Target, a DUF4332 domain-containing protein: MSPKPKAPVNPVQSCDWPIEQLPGLSQQEISQLQNCGISTTKALIAQSQTLQAKVKLANKLQIHLQYVNKWVALADLARIPSVGTQYCGLLLHAGVGSVALLATIPTHRLHKQILRLQVATMQRRDLCPAVEQVQQWIQQAQAIA

Starting minibinder: SVRGMSLNALLAHFIERAQREPPETFLRIMEEMKAKGTPKQREFIEQFIRRYREDPEFRRFLQ

Structure prediction before any mutation:
Amino acid sequence: MSPKPKAPVNPVQSCDWPIEQLPGLSQQEISQLQNCGISTTKALIAQSQTLQAKVKLANKLQIHLQYVNKWVALADLARIPSVGTQYCGLLLHAGVGSVALLATIPTHRLHKQILRLQVATMQRRDLCPAVEQVQQWIQQAQAIA
Amino acid sequence: SVRGMSLNALLAHFIERAQREPPETFLRIMEEMKAKGTPKQREFIEQFIRRYREDPEFRRFLQ
Repeated sequence: MSPKPKAPVNPVQSCDWPIEQLPGLSQQEISQLQNCGISTTKALIAQSQTLQAKVKLANKLQIHLQYVNKWVALADLARIPSVGTQYCGLLLHAGVGSVALLATIPTHRLHKQILRLQVATMQRRDLCPAVEQVQQWIQQAQAIA
Repeated sequence: SVRGMSLNALLAHFIERAQREPPETFLRIMEEMKAKGTPKQREFIEQFIRRYREDPEFRRFLQ
């Protein structure tokens, strides 16, 4: 009789995206990252794990460090399957800059932050993700983190 | 590609580009993206452009 398999693997797998799918990058910036060997969000994270690495990248691209910080935050958030490239920017502009922070926020508090952003920008409450979707983001952030 | 972006992704893209680009350049970028978008995306982009042009408080909020 064969032994049963061990406990299941982590059900939430980190996603990797082409860098051009992140919101906010210009075509020139996408090309510059690709020329540095950064063509995916996984590669961006891997090359930006320290302040020194991010400063080096910012200098090489001749851009302000704050933009590298934003790109790394977007790439980190996009790892979450239910967030992806579709919602990583929404989370960033709602004040959530990492998976680690996302994992700690109460669902209804984050939903309110997002609703405030949607009202402030487009006055479109109908574009605000449902509370259940926000809960899924947080649960997946906790499972990855 | 524009057509593959959700409306929330477009919003985030516009906020980022509006913060970085001079107004004339930003508006040209938005018009280019609108031309490539689906009908639903074009309507959304038109709403953003209108607010951006007509509402100084909105422009200040984006900064």

All structures and effects on binding are computed predictions, presumably reasonable but not measured.

## Design 1

The binder with asparagine 8 changed to leucine and arginine 17 to asparagine is predicted to fall far short of the parent (the best design so far). In the parent's helix 1, Asn8 rests against target Tyr87 and hydrogen-bonds to Gln118 and the Leu127 backbone, while binder Arg17 lies against target Gly24 and Ser26. The variant has no reliable placement, possibly because leucine cannot form those hydrogen bonds.

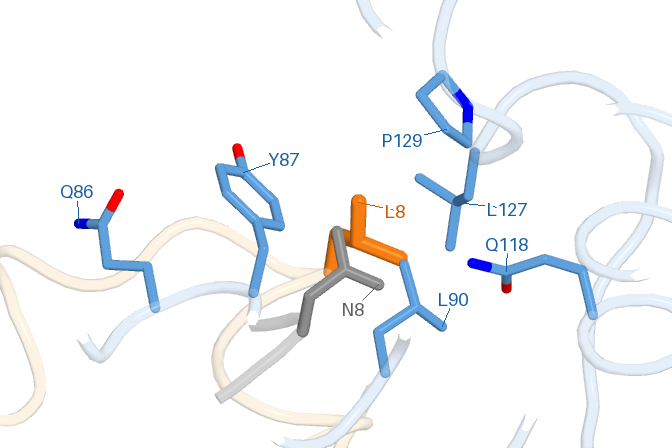
Asparagine 8 to leucine near target Tyr87, Gln118 and Leu127, with the old side chain gray, the new one orange and target residues blue. Only one of the repeated predictions is pictured each time, with dashes for its possible hydrogen bonds; the text counts only contacts that most of the models share.

## Design 2

In the model, changing arginine 17 to glutamine, arginine 20 to lysine and arginine 51 to tyrosine is a large loss for binding. Parent Arg20, in helix 1, forms a salt bridge with target Glu29 and touches Tyr67. Parent Arg51, in helix 3, hydrogen-bonds to the target backbone at Ala120 and Thr121. The variant sits differently: Gln17 and Lys20 make no stable contact, and Tyr51 meets target His108, His111, Lys112 and Leu115. The arginines may together favor the original orientation.

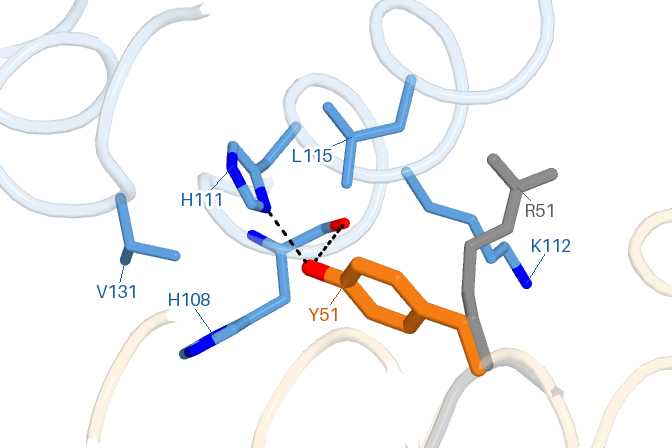
Arginine 51 to tyrosine near target His108, His111, Lys112 and Leu115, with the parent overlaid on the new pose.

## Design 3

If alanine 12 is changed to asparagine and isoleucine 15 to glutamine, binding is expected to drop sharply. In helix 1, Ala12 fits against target Pro23 and Gly89, and Ile15 against target His93. The variant's position is uncertain, but asparagine may crowd a tight space, and glutamine replaces a nonpolar surface.

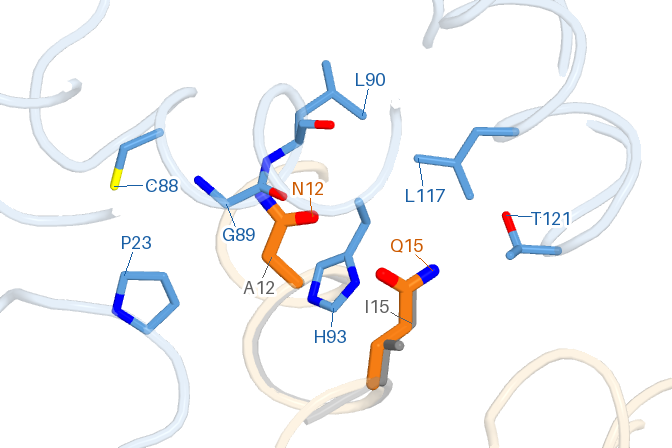
Alanine 12 to asparagine and isoleucine 15 to glutamine, overlaid on the parent's pose near target Pro23, Gly89 and His93.

## Design 4

Predicted binding after changing lysine 40 to arginine is about the same. This helix 3 position stays positive, and neither side chain holds a target contact. The parent is kept.

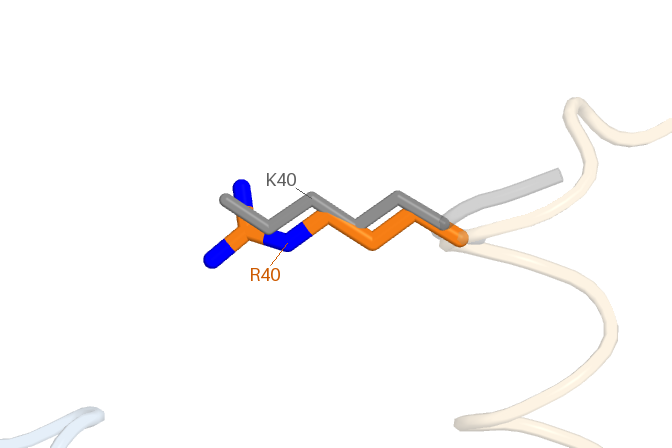
Lysine 40 to arginine, with no target residue near enough to draw.

## Design 5

The binder with isoleucine 15 changed to serine, glutamine 47 to valine and arginine 51 to serine is predicted to underperform the parent badly. Parent Gln47, in helix 3, touches target Met122 and hydrogen-bonds to Arg124. No dependable complex emerges; the shorter side chains probably cannot replace these contacts or those of binder Ile15 and Arg51.

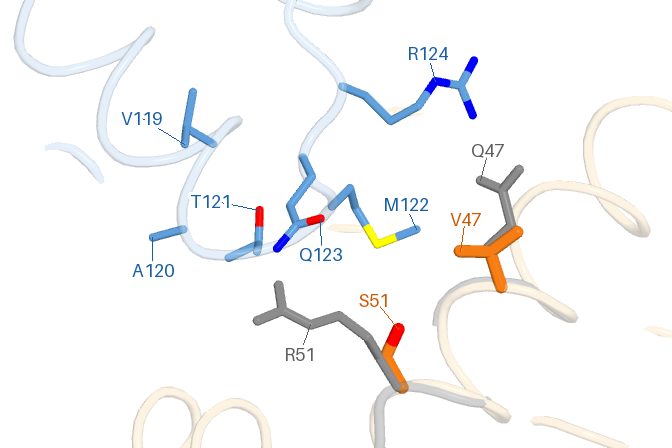
Arginine 51 to serine and glutamine 47 to valine, overlaid on the parent's pose near target Thr121, Met122 and Arg124.

## Design 6

Changing glutamate 16 to lysine and arginine 51 to serine is a large computed loss for binding. In helix 1, Glu16 forms a salt bridge with target Lys70 and a hydrogen bond with His93. The variant's pose is unresolved, but lysine would plausibly repel target Lys70, and serine may not reach the target backbone.

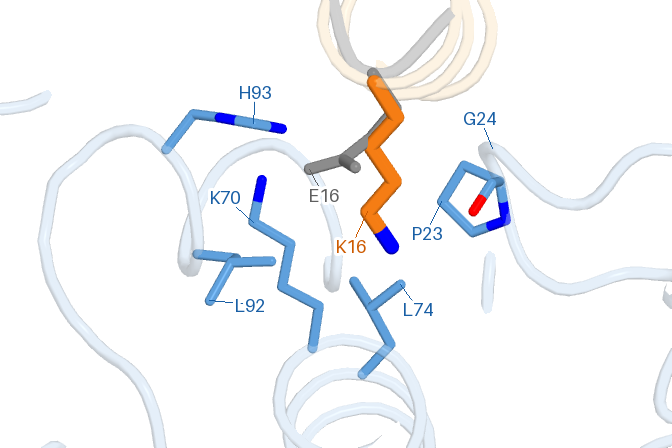
Glutamate 16 to lysine, overlaid on the parent's pose near target Lys70 and His93.

## Design 7

If asparagine 8 is changed to aspartate and arginine 20 to glutamine, predicted binding falls steeply. The binder cannot be placed reliably. Aspartate lacks asparagine's side-chain hydrogen-bond donor, and glutamine cannot form the salt bridge to target Glu29, so either change could be responsible.

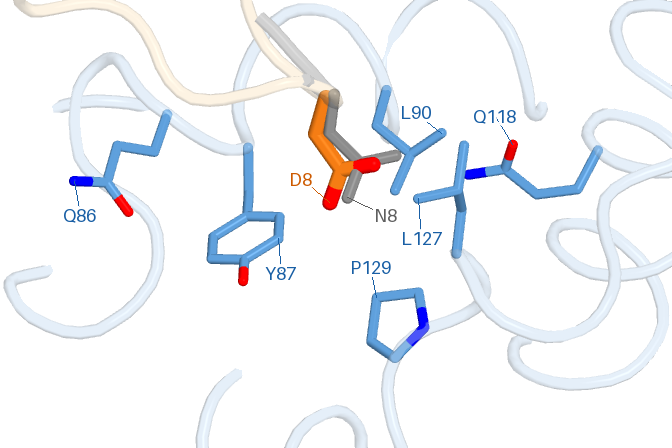
Asparagine 8 to aspartate, overlaid on the parent's pose near target Tyr87, Gln118 and Leu127.

## Design 8

Modelled binding after changing isoleucine 15 to valine and arginine 51 to glutamate is much weaker. With no trustworthy pose, the reasons are inferred: valine offers target His93 less surface, and glutamate cannot donate hydrogen bonds to the target's backbone carbonyls.

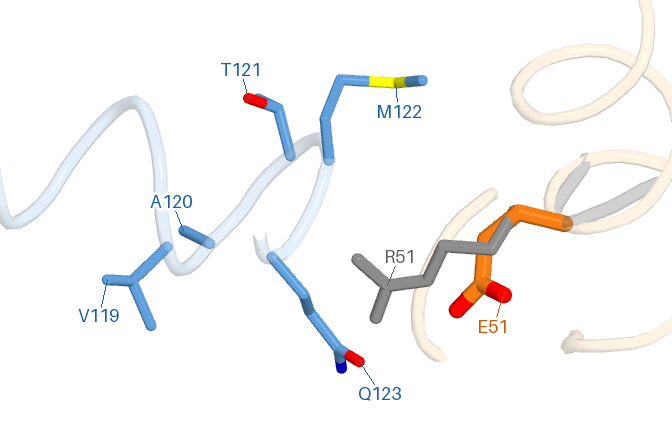
Arginine 51 to glutamate, overlaid on the parent's pose near target Ala120 and Thr121.

## Design 9

The binder with asparagine 8 changed to threonine, leucine 11 to valine and arginine 51 to methionine trails the parent by a wide predicted margin. Parent Leu11, in helix 1, lies against target Thr121 and Met122. The variant has no clear placement, perhaps because the hydrogen bonds from binder positions 8 and 51 are disrupted together.

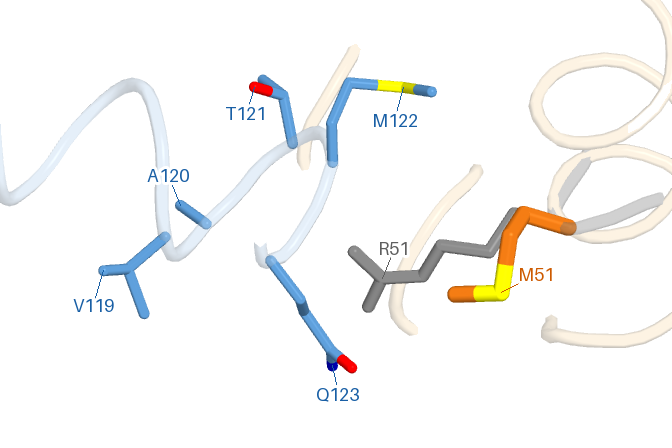
Arginine 51 to methionine, overlaid on the parent's pose near target Ala120 and Thr121.

## Design 10

By the model's account, changing alanine 9 to serine and alanine 18 to glycine is a gain for binding. Both lie in helix 1. Before and after, position 9 only grazes target Pro23, Thr85 and Gln86, and position 18 has no lasting target contact, so the contacts do not explain the gain. This design becomes the parent.

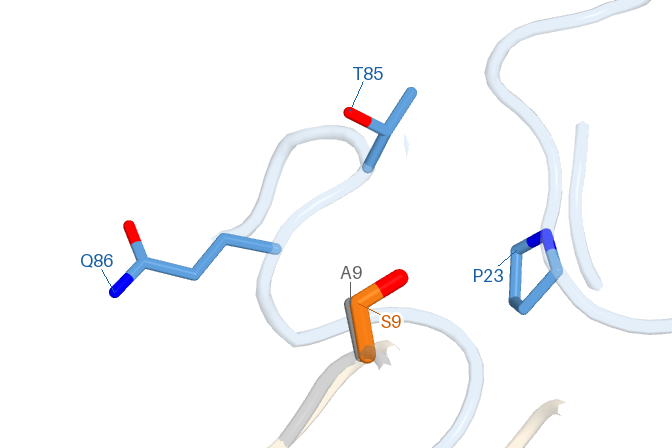
Alanine 9 to serine near target Pro23, Thr85 and Gln86.

## Design 11

If leucine 11 is changed to valine, binding is predicted to rise. Valine keeps the contact with target Met122 but not Thr121. Binder Gln47 and Phe48 also lose their packing against target Met122, and Gln47 its hydrogen bond to target Arg124. These losses leave the gain unexplained, but the result suggests that valine was not the main problem in design 9. Val11 is carried forward.

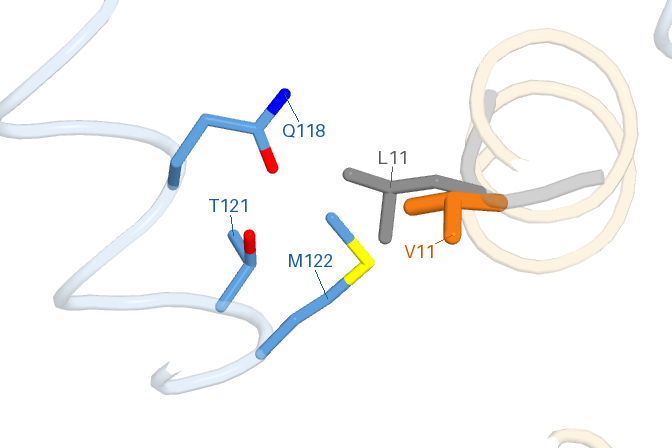
Leucine 11 to valine near target Gln118, Thr121 and Met122.

## Design 12

Expected binding after changing histidine 13 to methionine and arginine 17 to histidine is far weaker. In helix 1, His13 covers target Pro23 and Gly24 and hydrogen-bonds to the Gly24 backbone, while binder Arg17 lies along the same loop. The variant's position is uncertain, possibly because its hold on this loop is loosened.

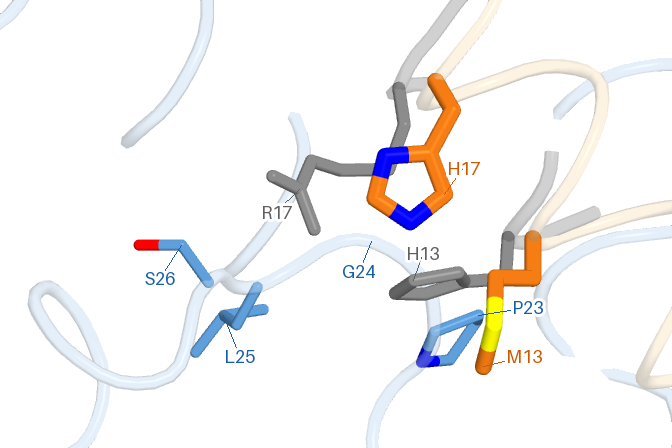
Histidine 13 to methionine and arginine 17 to histidine near target Pro23, Gly24 and Ser26.

## Design 13

The binder with glutamine 19 changed to lysine and arginine 20 to histidine is predicted to underperform the parent. In helix 1, Gln19 hydrogen-bonds to target Lys70, whereas Lys19 puts a like charge beside it. Binder His20 still touches target Tyr67 but lacks the salt bridge to Glu29. Both changes probably worsen the charge match.

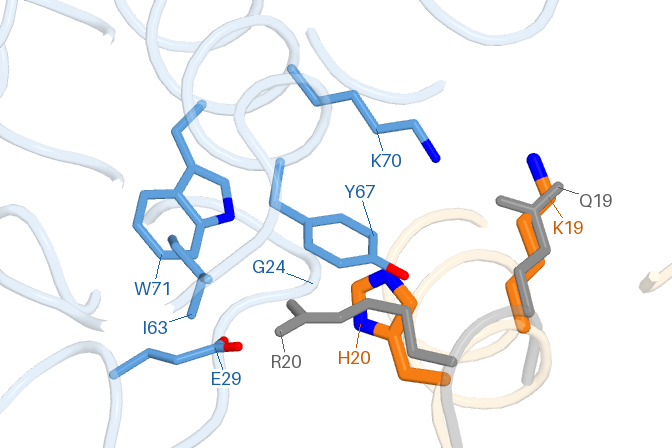
Arginine 20 to histidine and glutamine 19 to lysine near target Glu29, Tyr67 and Lys70.

## Design 14

In the model, changing alanine 12 to serine is roughly neutral for binding. Serine preserves the fit against target Pro23 and Gly89 and adds a hydrogen bond to the Leu90 backbone, which may only repay the cost of burying a hydroxyl. The parent is kept.

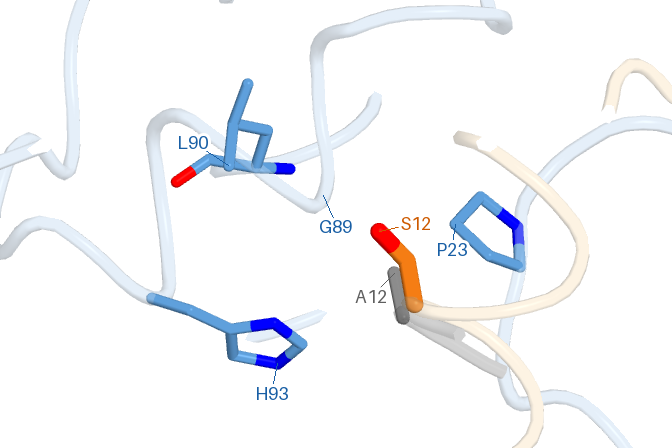
Alanine 12 to serine near target Pro23, Gly89 and Leu90.

## Design 15

If valine 11 is changed to glutamine, alanine 12 to serine and lysine 40 to arginine, predicted binding goes up. Binder Gln11 trades packing against target Met122 for a hydrogen bond to Gln118. Binder Ser12 again bonds to the target Leu90 backbone, and Arg40, unlike the lysine, forms a salt bridge with target Asp126.

Elsewhere in the binder, Asn8 gains contact with target Gln86, Glu43 a salt bridge with target Arg124, and Gln47 a hydrogen bond to the target Met122 backbone. Ser12 and Arg40 each did little alone, so the gain may come from Gln11 or from the combination. All three are carried forward.

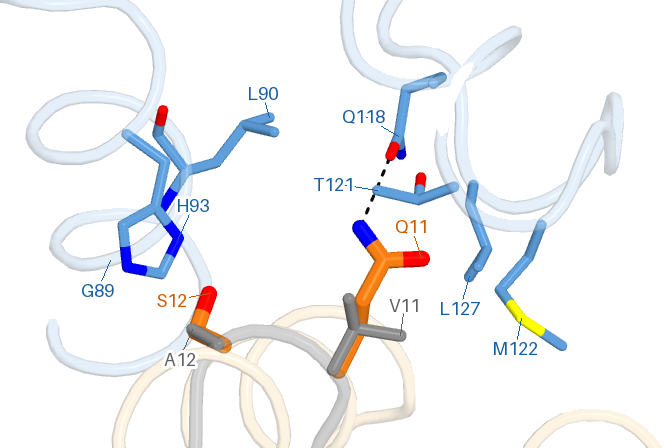
Alanine 12 to serine and valine 11 to glutamine near target Leu90, Gln118 and Met122.

## Design 16

Computed binding after changing asparagine 8 to glutamate and phenylalanine 48 to isoleucine is weaker. Binder Glu8 hydrogen-bonds to target Gln86 instead of Gln118, and Ile48, in helix 3, loses the ring's contact with target Met122. Binder Glu43 and Phe44 let go of target Arg124, and Gln47 no longer packs against target Met122. New contacts from binder Gln11 to target Thr121 and Met122 apparently do not compensate.

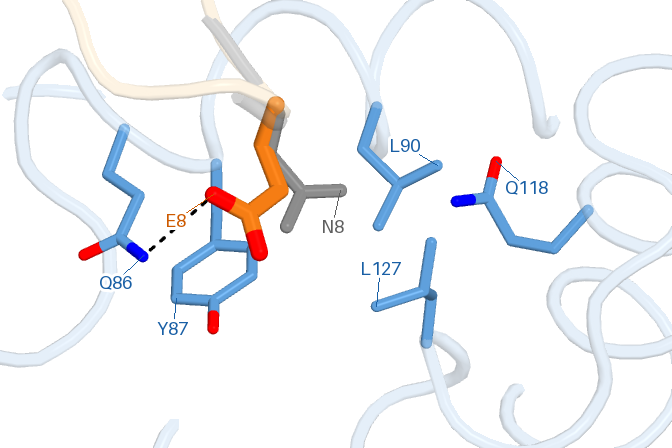
Asparagine 8 to glutamate near target Gln86, Tyr87 and Gln118.

## Design 17

The binder with serine 9 changed to threonine is predicted to perform much like the parent. Serine only brushes the target, whereas threonine hydrogen-bonds to the target Thr85 backbone, perhaps too peripherally to matter. Ser9 stays.

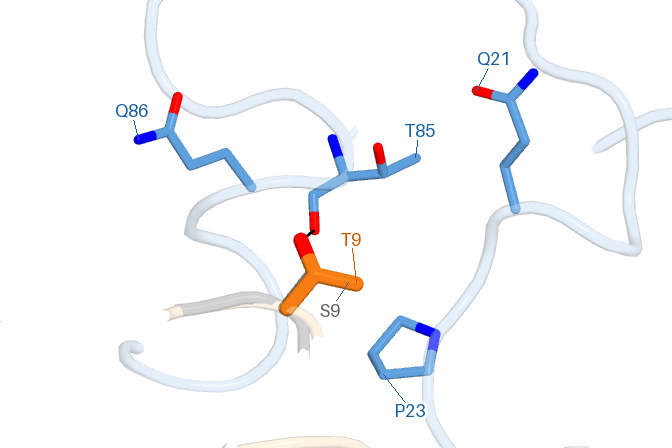
Serine 9 to threonine near target Thr85 and Gln86.

## Design 18

Changing glutamine 11 to valine and phenylalanine 58 to isoleucine is a predicted loss for binding. Binder Val11 touches target Met122 but gives up the bond to Gln118, while Ile58, in helix 4, meets target Thr121 as phenylalanine does. Binder Glu43 and Phe44 lose target Arg124, and Gln47 its bond to the target Met122 backbone. This fits a role for Gln11, although Ile58 may contribute.

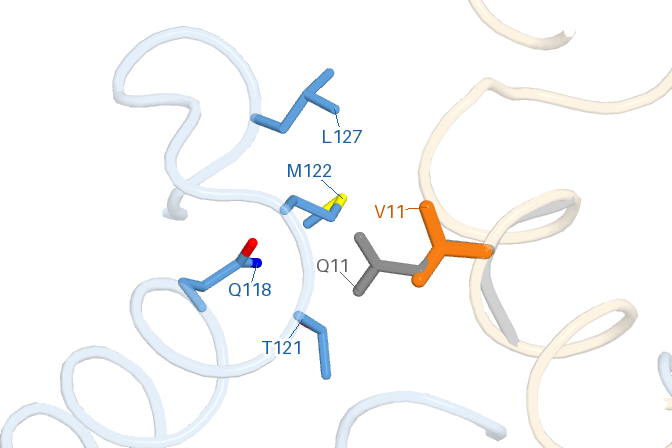
Glutamine 11 to valine near target Gln118 and Met122.

## What the predictions favor

Design 15 is the best overall and is predicted to bind far better than the starting binder, from which it differs by Ser9, Gln11, Ser12, Gly18 and Arg40.

Its sequence: SVRGMSLNSLQSHFIERGQREPPETFLRIMEEMKAKGTPRQREFIEQFIRRYREDPEFRRFLQ

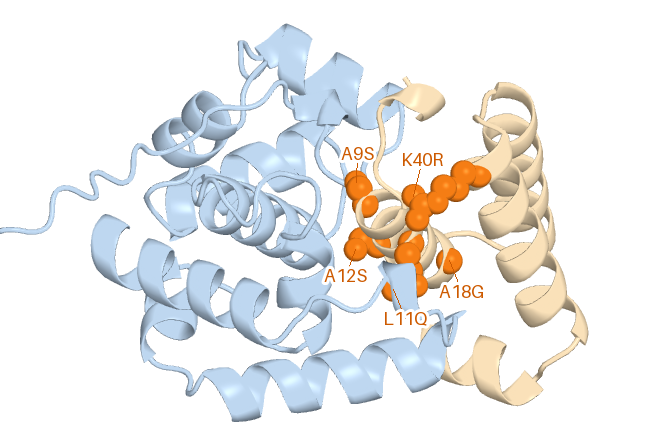
The final complex, with the target pale blue, the binder pale orange and side chains that differ from the start as orange spheres.

The predictions favor a largely polar face on binder helix 1: amides at 8 and 11 for target Gln118, a small alanine or serine at 12, His13 and Arg17 along the target loop from Pro23 to Ser26, and nonpolar Ile15 against target His93. Binder Glu16 and Gln19 pair with target Lys70, and Arg20 with target Glu29.

On helix 3, they favor Arg40 and Glu43 opposite target Asp126 and Arg124, binder Phe44, Gln47 and Phe48 around target Met122, and Arg51 donating to the target Thr121 backbone. Helix 4 adds aromatic Phe58 and Phe61 against target Thr121.

They disfavor a positive charge near target Lys70, and every design replacing binder Asn8, Ile15, Arg17, Arg20 or Arg51 fares worse. Those changes always come in combination, so their individual costs remain uncertain.